Scientist: One aspartate on a target helix meets three antibody residues at once. The target is a Rho termination factor-like N-terminal domain-containing protein, and the binder is an antibody Fv, numbered sequentially along each chain.

Target: MRLIKDNVERVADGEQADKLKALGFQEIGSTATETVGSEDKSPDKMSVAELKSLAKKKGIEGAGSLTKAELLAVLKDVTMDD

Starting Fv: VH: EVQLVQSGPELKKPGASVKVSCKASGYTFTDNIINWVRQAPGQGLEWMGWIYTGTGETTYADDFKGRFVFSLDTSVSTAYLQISSLKAEDTAVYYCERFGLRDNWGQGTLVTVSS VL: DIQVTQSPSSLSASVGDRVTITCITSTDEPPFLNWYQQKPGKVPKLLISGAKRLQPGVPSRFSGSGSGTDFTLTISSLQPEDVATYYCLQMLDGLYTFGQGTKVEIK

Predicted structure:
Amino acid sequence: MRLIKDNVERVADGEQADKLKALGFQEIGSTATETVGSEDKSPDKMSVAELKSLAKKKGIEGAGSLTKAELLAVLKDVTMDD
Amino acid sequence: EVQLVQSGPELKKPGASVKVSCKASGYTFTDNIINWVRQAPGQGLEWMGWIYTGTGETTYADDFKGRFVFSLDTSVSTAYLQISSLKAEDTAVYYCERFGLRDNWGQGTLVTVSS
Amino acid sequence: DIQVTQSPSSLSASVGDRVTITCITSTDEPPFLNWYQQKPGKVPKLLISGAKRLQPGVPSRFSGSGSGTDFTLTISSLQPEDVATYYCLQMLDGLYTFGQGTKVEIK
């Protein structure tokens, strides 16, 4: 199987693949348990970092200075526009 | 249509208490921020603080920590500002405002404190 | 300690003039910054959110600019209906500060 961590790919099977997964390598072609930037994830379930990233993607300047509650309120208004 | 409708004007004596209401309609009340803003006659806008309608968590500006209390009744989509031990310098228009990219202001509530 | 310096405190200009109003913030971190208009006897109205985002229904002669600590509201061609007091609002980490306001008049 092929495994990746950051920009490094390795090919391993069996016990070696298990060791690489324990070091943070992930199998290529498997569904990751964490999907960064998923459009299906509800904003109220996002971290502050994810909310700030989404606000920046939506063109909301100064969003880095907002609390989680403020980010949720702002992003709610953006989705009403869409 | 988003609307914030505030209770009517109040005339009070020093030492009394007042409770201003702000009823929201036209949007989901929970998971929003309600700001309270004061404007004394002929003066500028002063931010008093906010309340998060999802949890009731509050933040108060330093000058408003004490006699000023924000609260909610989510069953009627209403935010409240209570001011205790009223002083003459509390005479002002008090606004509620929905925070967001598009805000809505209540019409304001004049509280007059005089002997 | 959050401070906002809004200038000028008042201005008087002719119809058609370009006017600018400035807010300078005291922090190195860029705030979320709004501009409000309050006409005499009326409730405040949001003009611009997040420094540059013009609200629906606000005339295109209004614009916001700036980043970091210097923010500007511009009226490209002043009209009689623009007589109002203008406020910036700095929002940083859940704490808000209004500028002192700028009263705009037609001379």

Colleague: That aspartate is D77, contacted by VH R98, L101 and R102 in CDR-H3. Antibody residues carry a VH or VL label, and unlabelled ones are the target's. Every structure here is predicted, and every verdict on binding is computed from those structures, not measured.

Scientist: Is the target predicted to be bound less tightly after VH L101W?

Colleague: Yes, less tightly. Like leucine, tryptophan rests against I60, V74, D77 and V78 and keeps a backbone hydrogen bond to D77. The contacts don't explain the drop, though the larger ring may fit awkwardly.

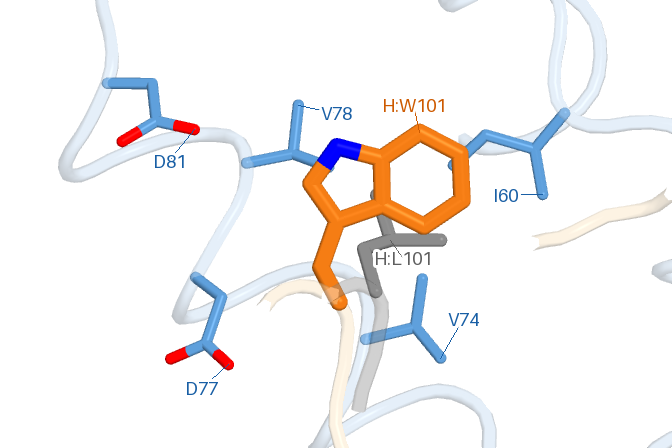
VH L101W beside I60, V74, D77 and V78, with the old side chain gray, the new one orange and target residues blue. Only one of the repeated predictions is pictured each time, with dashes for its possible hydrogen bonds; the discussion ignores those that don't recur across predictions.

Scientist: True or false: VH G54K in CDR-H2 makes the Fv a weaker predicted binder.

Colleague: False, it becomes stronger. Glycine has no lasting contact, whereas the long, positive lysine reaches D44 and forms a salt bridge, the likely source of the gain. This candidate becomes the baseline, the best design so far, on which substitutions are made.

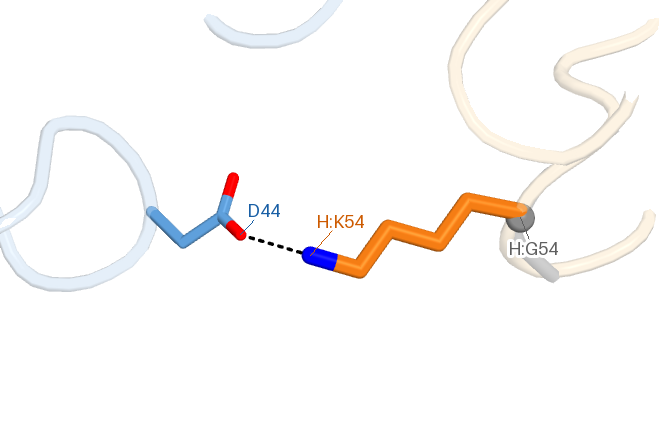
VH G54K with D44.

Scientist: Say whether VH Y52I raises predicted binding.

Colleague: It doesn't; binding is flat. Isoleucine covers A69 as tyrosine does, so that small methyl group seems not to need an aromatic partner. VH D31 gains a salt bridge to K76, but the baseline stands.

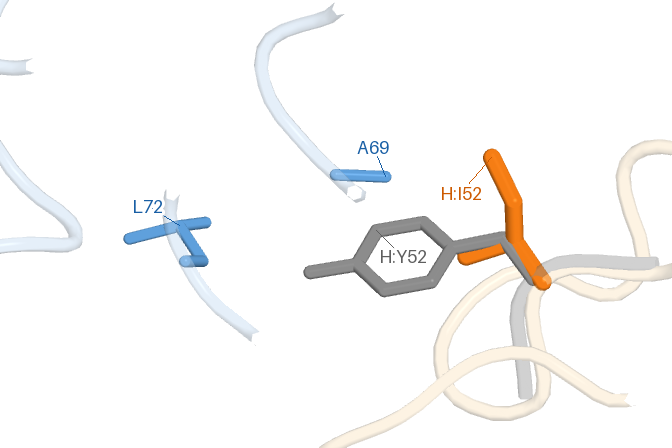
VH Y52I with A69 and L72.

Scientist: Does the modelled grip loosen after VL F32V+R53S?

Colleague: Yes, greatly, and the candidate has no reliable pose. In the baseline, VL F32 lies against I60, G62 and L66, and VL R53 pairs with D81. Shrinking the ring and removing the charge could each hurt, and their effects can't be separated.

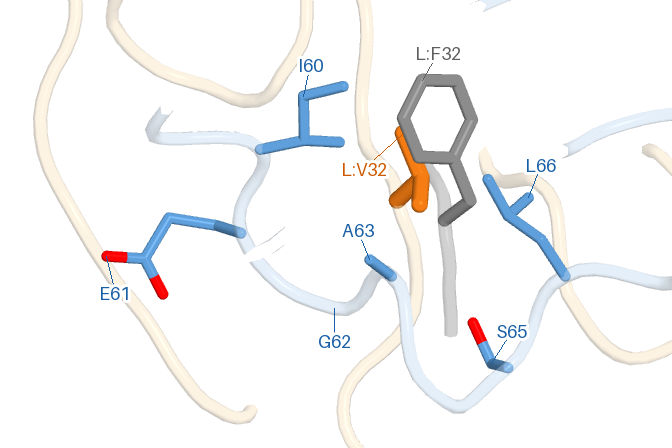
VL F32V with the target stretch from I60 to L66.

Scientist: True or false: VL P30V in CDR-L1 weakens predicted binding.

Colleague: False; it barely shifts. The hydrogen bond to S65 comes from the backbone, which valine supplies too. VL L92 loses its contact with S65, and proline stays.

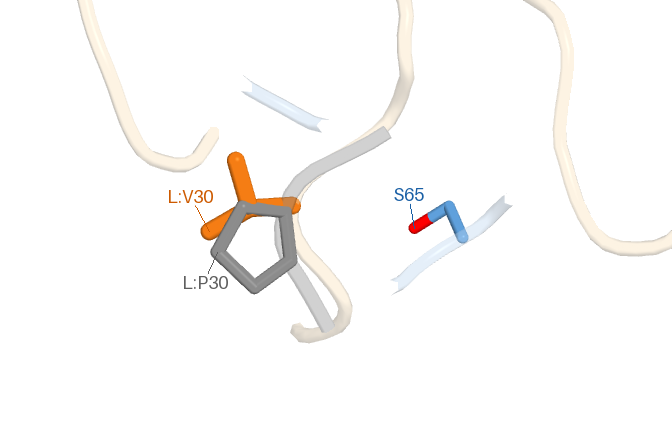
VL P30V with S65.

Scientist: Say whether VH L101K raises computed binding.

Colleague: It doesn't; it lowers it. Lysine keeps the contacts with D77 but leaves I60 and V74. VL M91 gains L66, while VL L92 loses S65 and two salt bridges go, VH R98 to D77 and VL R53 to D81. Despite the nearby acids, this spot seems to prefer a hydrophobic side chain of leucine's size.

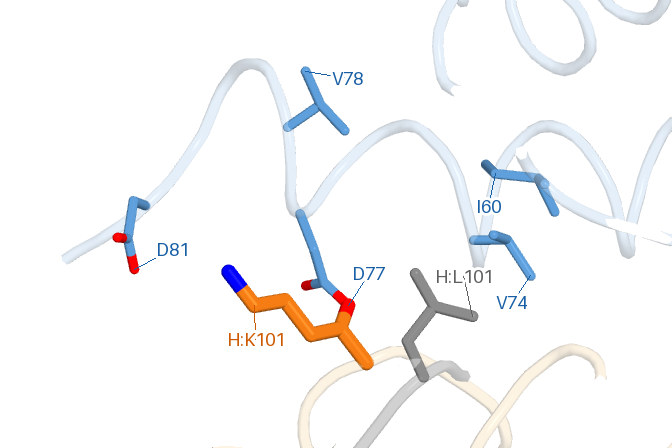
VH L101K with I60, V74, D77 and V78.

Scientist: Is the target expected to be held less tightly after VL G50N in CDR-L2?

Colleague: No, about equally tightly. Glycine only grazes E61, while asparagine lies against I60 and E61 and hydrogen-bonds to the E61 backbone. VL F32 trades G62 for V74, and VL R53 trades its D81 salt bridge for a bond to the K58 backbone. Gains and losses may cancel, and glycine stays.

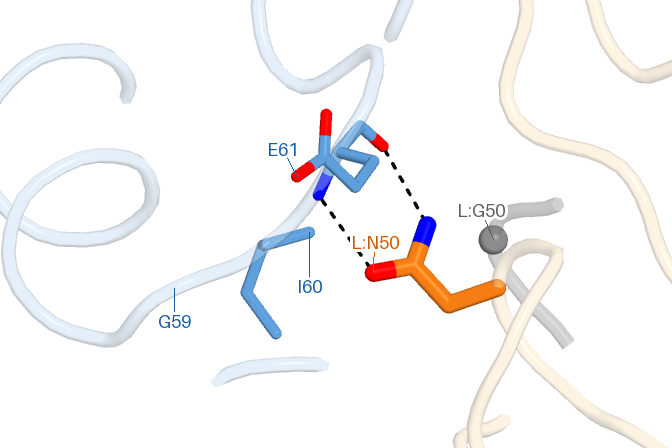
VL G50N with G59, I60 and E61.

Scientist: True or false: VL M91I in CDR-L3 makes a weaker predicted binder.

Colleague: False, a stronger one, and it becomes the baseline. Methionine brushes S65 and E70, isoleucine also brushes L66, and VL L92 loses S65. Such light contacts hardly explain the gain, though a stiffer, branched side chain might steady the loop.

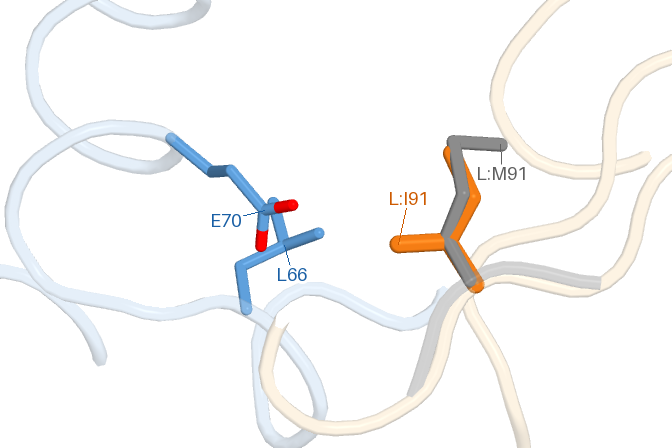
VL M91I with L66 and E70.

Scientist: Say whether VH I33V + VL D93N raises modelled binding.

Colleague: It doesn't; binding is level, so neither is kept. The shorter valine in CDR-H1 holds A69 but no longer reaches E70. Asparagine preserves the backbone-to-backbone hydrogen bond from VL D93 to S65.

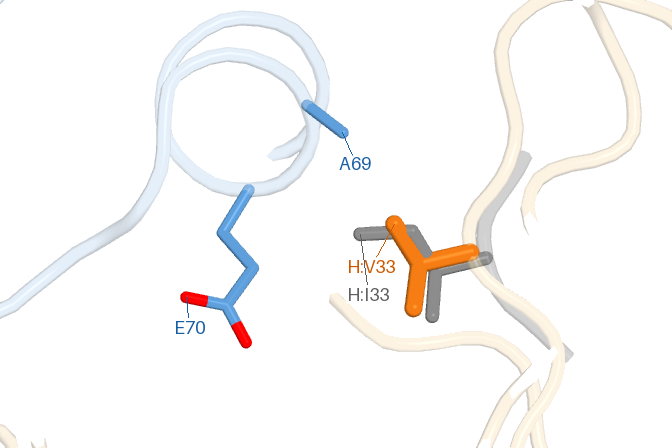
VH I33V with A69 and E70.

Scientist: Is predicted binding less tight with VL D93N alone?

Colleague: No, about the same, and the baseline stands. The bond to S65 uses only main-chain atoms, which probably explains why the charge is dispensable. By inference, VH I33V does little either.

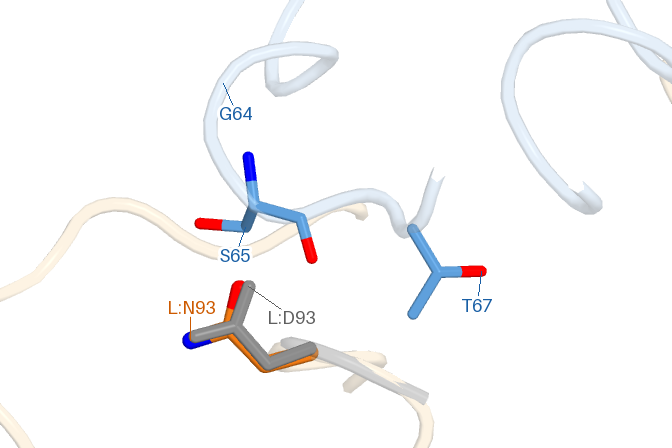
VL D93N with G64, S65 and T67.

Scientist: True or false: VH T53P + VL A51T weakens computed binding.

Colleague: False, it strengthens it, and both join the baseline. VH position 53 makes no lasting contact before or after, and the new VL threonine merely skims E61. VH I33 loses A69 and E70, and VH R102 loses M80. The contacts leave the gain unexplained. Loop shape may matter, but neither substitution can be credited alone.

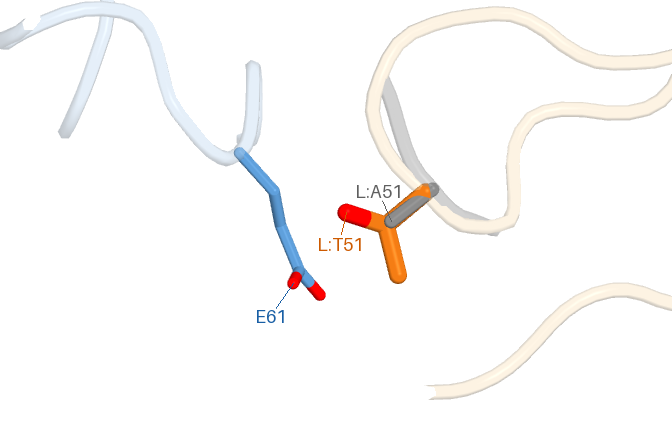
VL A51T with E61.

Scientist: Say whether VL Y96G in CDR-L3 raises predicted binding.

Colleague: It doesn't; binding falls. Tyrosine both lies against E70 and hydrogen-bonds to it, a natural pairing of a hydroxyl-bearing ring with a glutamate. Glycine does neither, and a new contact between VL I91 and L66 apparently can't compensate.

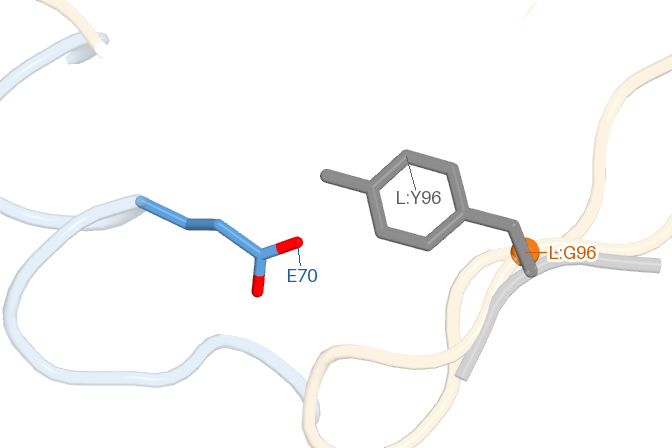
VL Y96G with E70.

Scientist: Is the modelled hold less tight after VH K54G+F99M?

Colleague: Yes, less tight. Returning to glycine removes the D44 salt bridge. Methionine keeps phenylalanine's contacts with E70 and V74 but misses A73, while VL I91 gains L66. The earlier benefit of lysine suggests its loss contributes, leaving methionine's share uncertain.

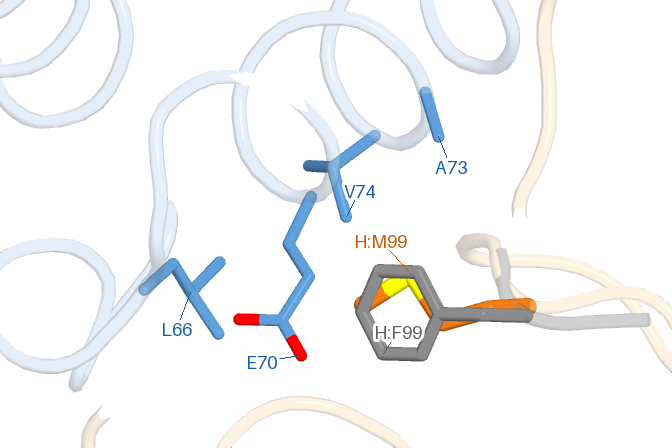
VH F99M with E70, A73 and V74.

Scientist: True or false: VH R102H makes the Fv a weaker predicted binder.

Colleague: False; binding hardly moves, and arginine stays. Histidine keeps the backbone bond to D77, sits against D77 and D81, and replaces the D81 salt bridge with a hydrogen bond. A polar partner seems sufficient here.

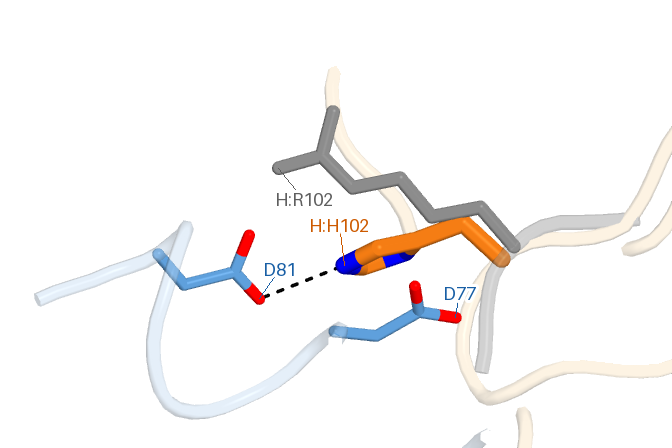
VH R102H with D77 and D81.

Scientist: Say whether VH F99K raises expected binding.

Colleague: It doesn't; it reduces it. Phenylalanine spans E70, A73 and V74, whereas lysine only grazes A73 and forms no salt bridge with E70. This face of the helix probably suits a broad nonpolar ring better than a flexible, charged chain.

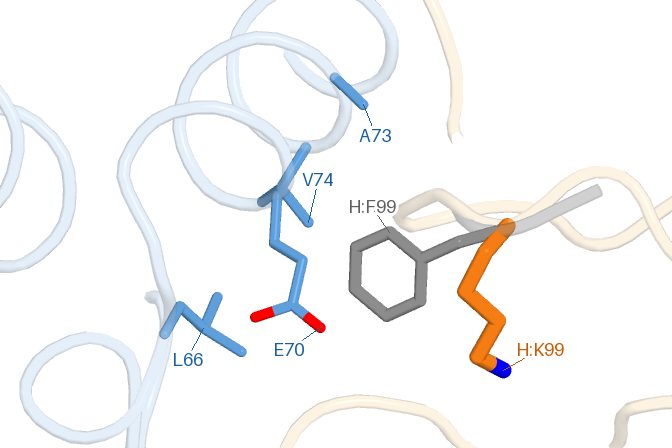
VH F99K with E70, A73 and V74.

Scientist: Is the target predicted to be bound less tightly after VH L101A + VL Y96V?

Colleague: Yes, less tightly. Alanine keeps V74 and the backbone bond to D77, but no longer packs against D77 or V78. Valine loses tyrosine's hold on E70. New contacts of VH I33 with A69, VL T51 with E61 and VL R53 with V78 don't make up the difference. Either substitution could be responsible.

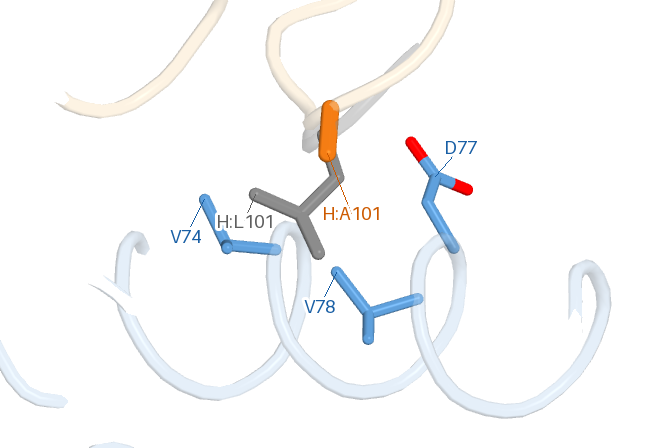
VH L101A with V74, D77 and V78, the old binder laid onto the new pose.

Scientist: Which design comes out best overall?

Colleague: The one carrying VH T53P+G54K and VL A51T+M91I. Its predicted binding is far better than the starting design's, and its interface is modelled with confidence.

Final Fv: VH: EVQLVQSGPELKKPGASVKVSCKASGYTFTDNIINWVRQAPGQGLEWMGWIYPKTGETTYADDFKGRFVFSLDTSVSTAYLQISSLKAEDTAVYYCERFGLRDNWGQGTLVTVSS VL: DIQVTQSPSSLSASVGDRVTITCITSTDEPPFLNWYQQKPGKVPKLLISGTKRLQPGVPSRFSGSGSGTDFTLTISSLQPEDVATYYCLQILDGLYTFGQGTKVEIK

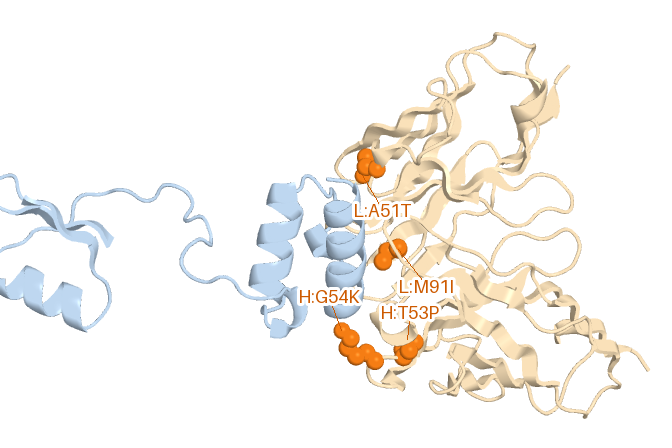
The final complex, with the target pale blue, the binder pale orange and side chains that differ from the start as orange spheres.

Scientist: What does this target want from a binder?

Colleague: The predictions favor a hydrophobic centre, with phenylalanine at VH 99 across E70, A73 and V74, and leucine at VH 101 against V74 and V78. VL F32 covers I60, G62 and L66, although its importance is never isolated.

Around that centre, they favor partners for the acidic residues: lysine at VH 54 for D44, tyrosine at VL 96 for E70, and arginine or histidine at VH 102 for D81. The final model also pairs VL K52 with E61 and VH D31 with K76. Backbone bonds hold D77 and S65, and the side chains at VL 30 and 93 tolerate the changes tried. Isoleucine at VL 91, and VH P53 together with VL T51, are favored for less clear reasons.

The predictions argue against lysine at VH 99 or 101, tryptophan at VH 101, stripping the ring from VL 96, and above all giving up VL F32 and VL R53 together.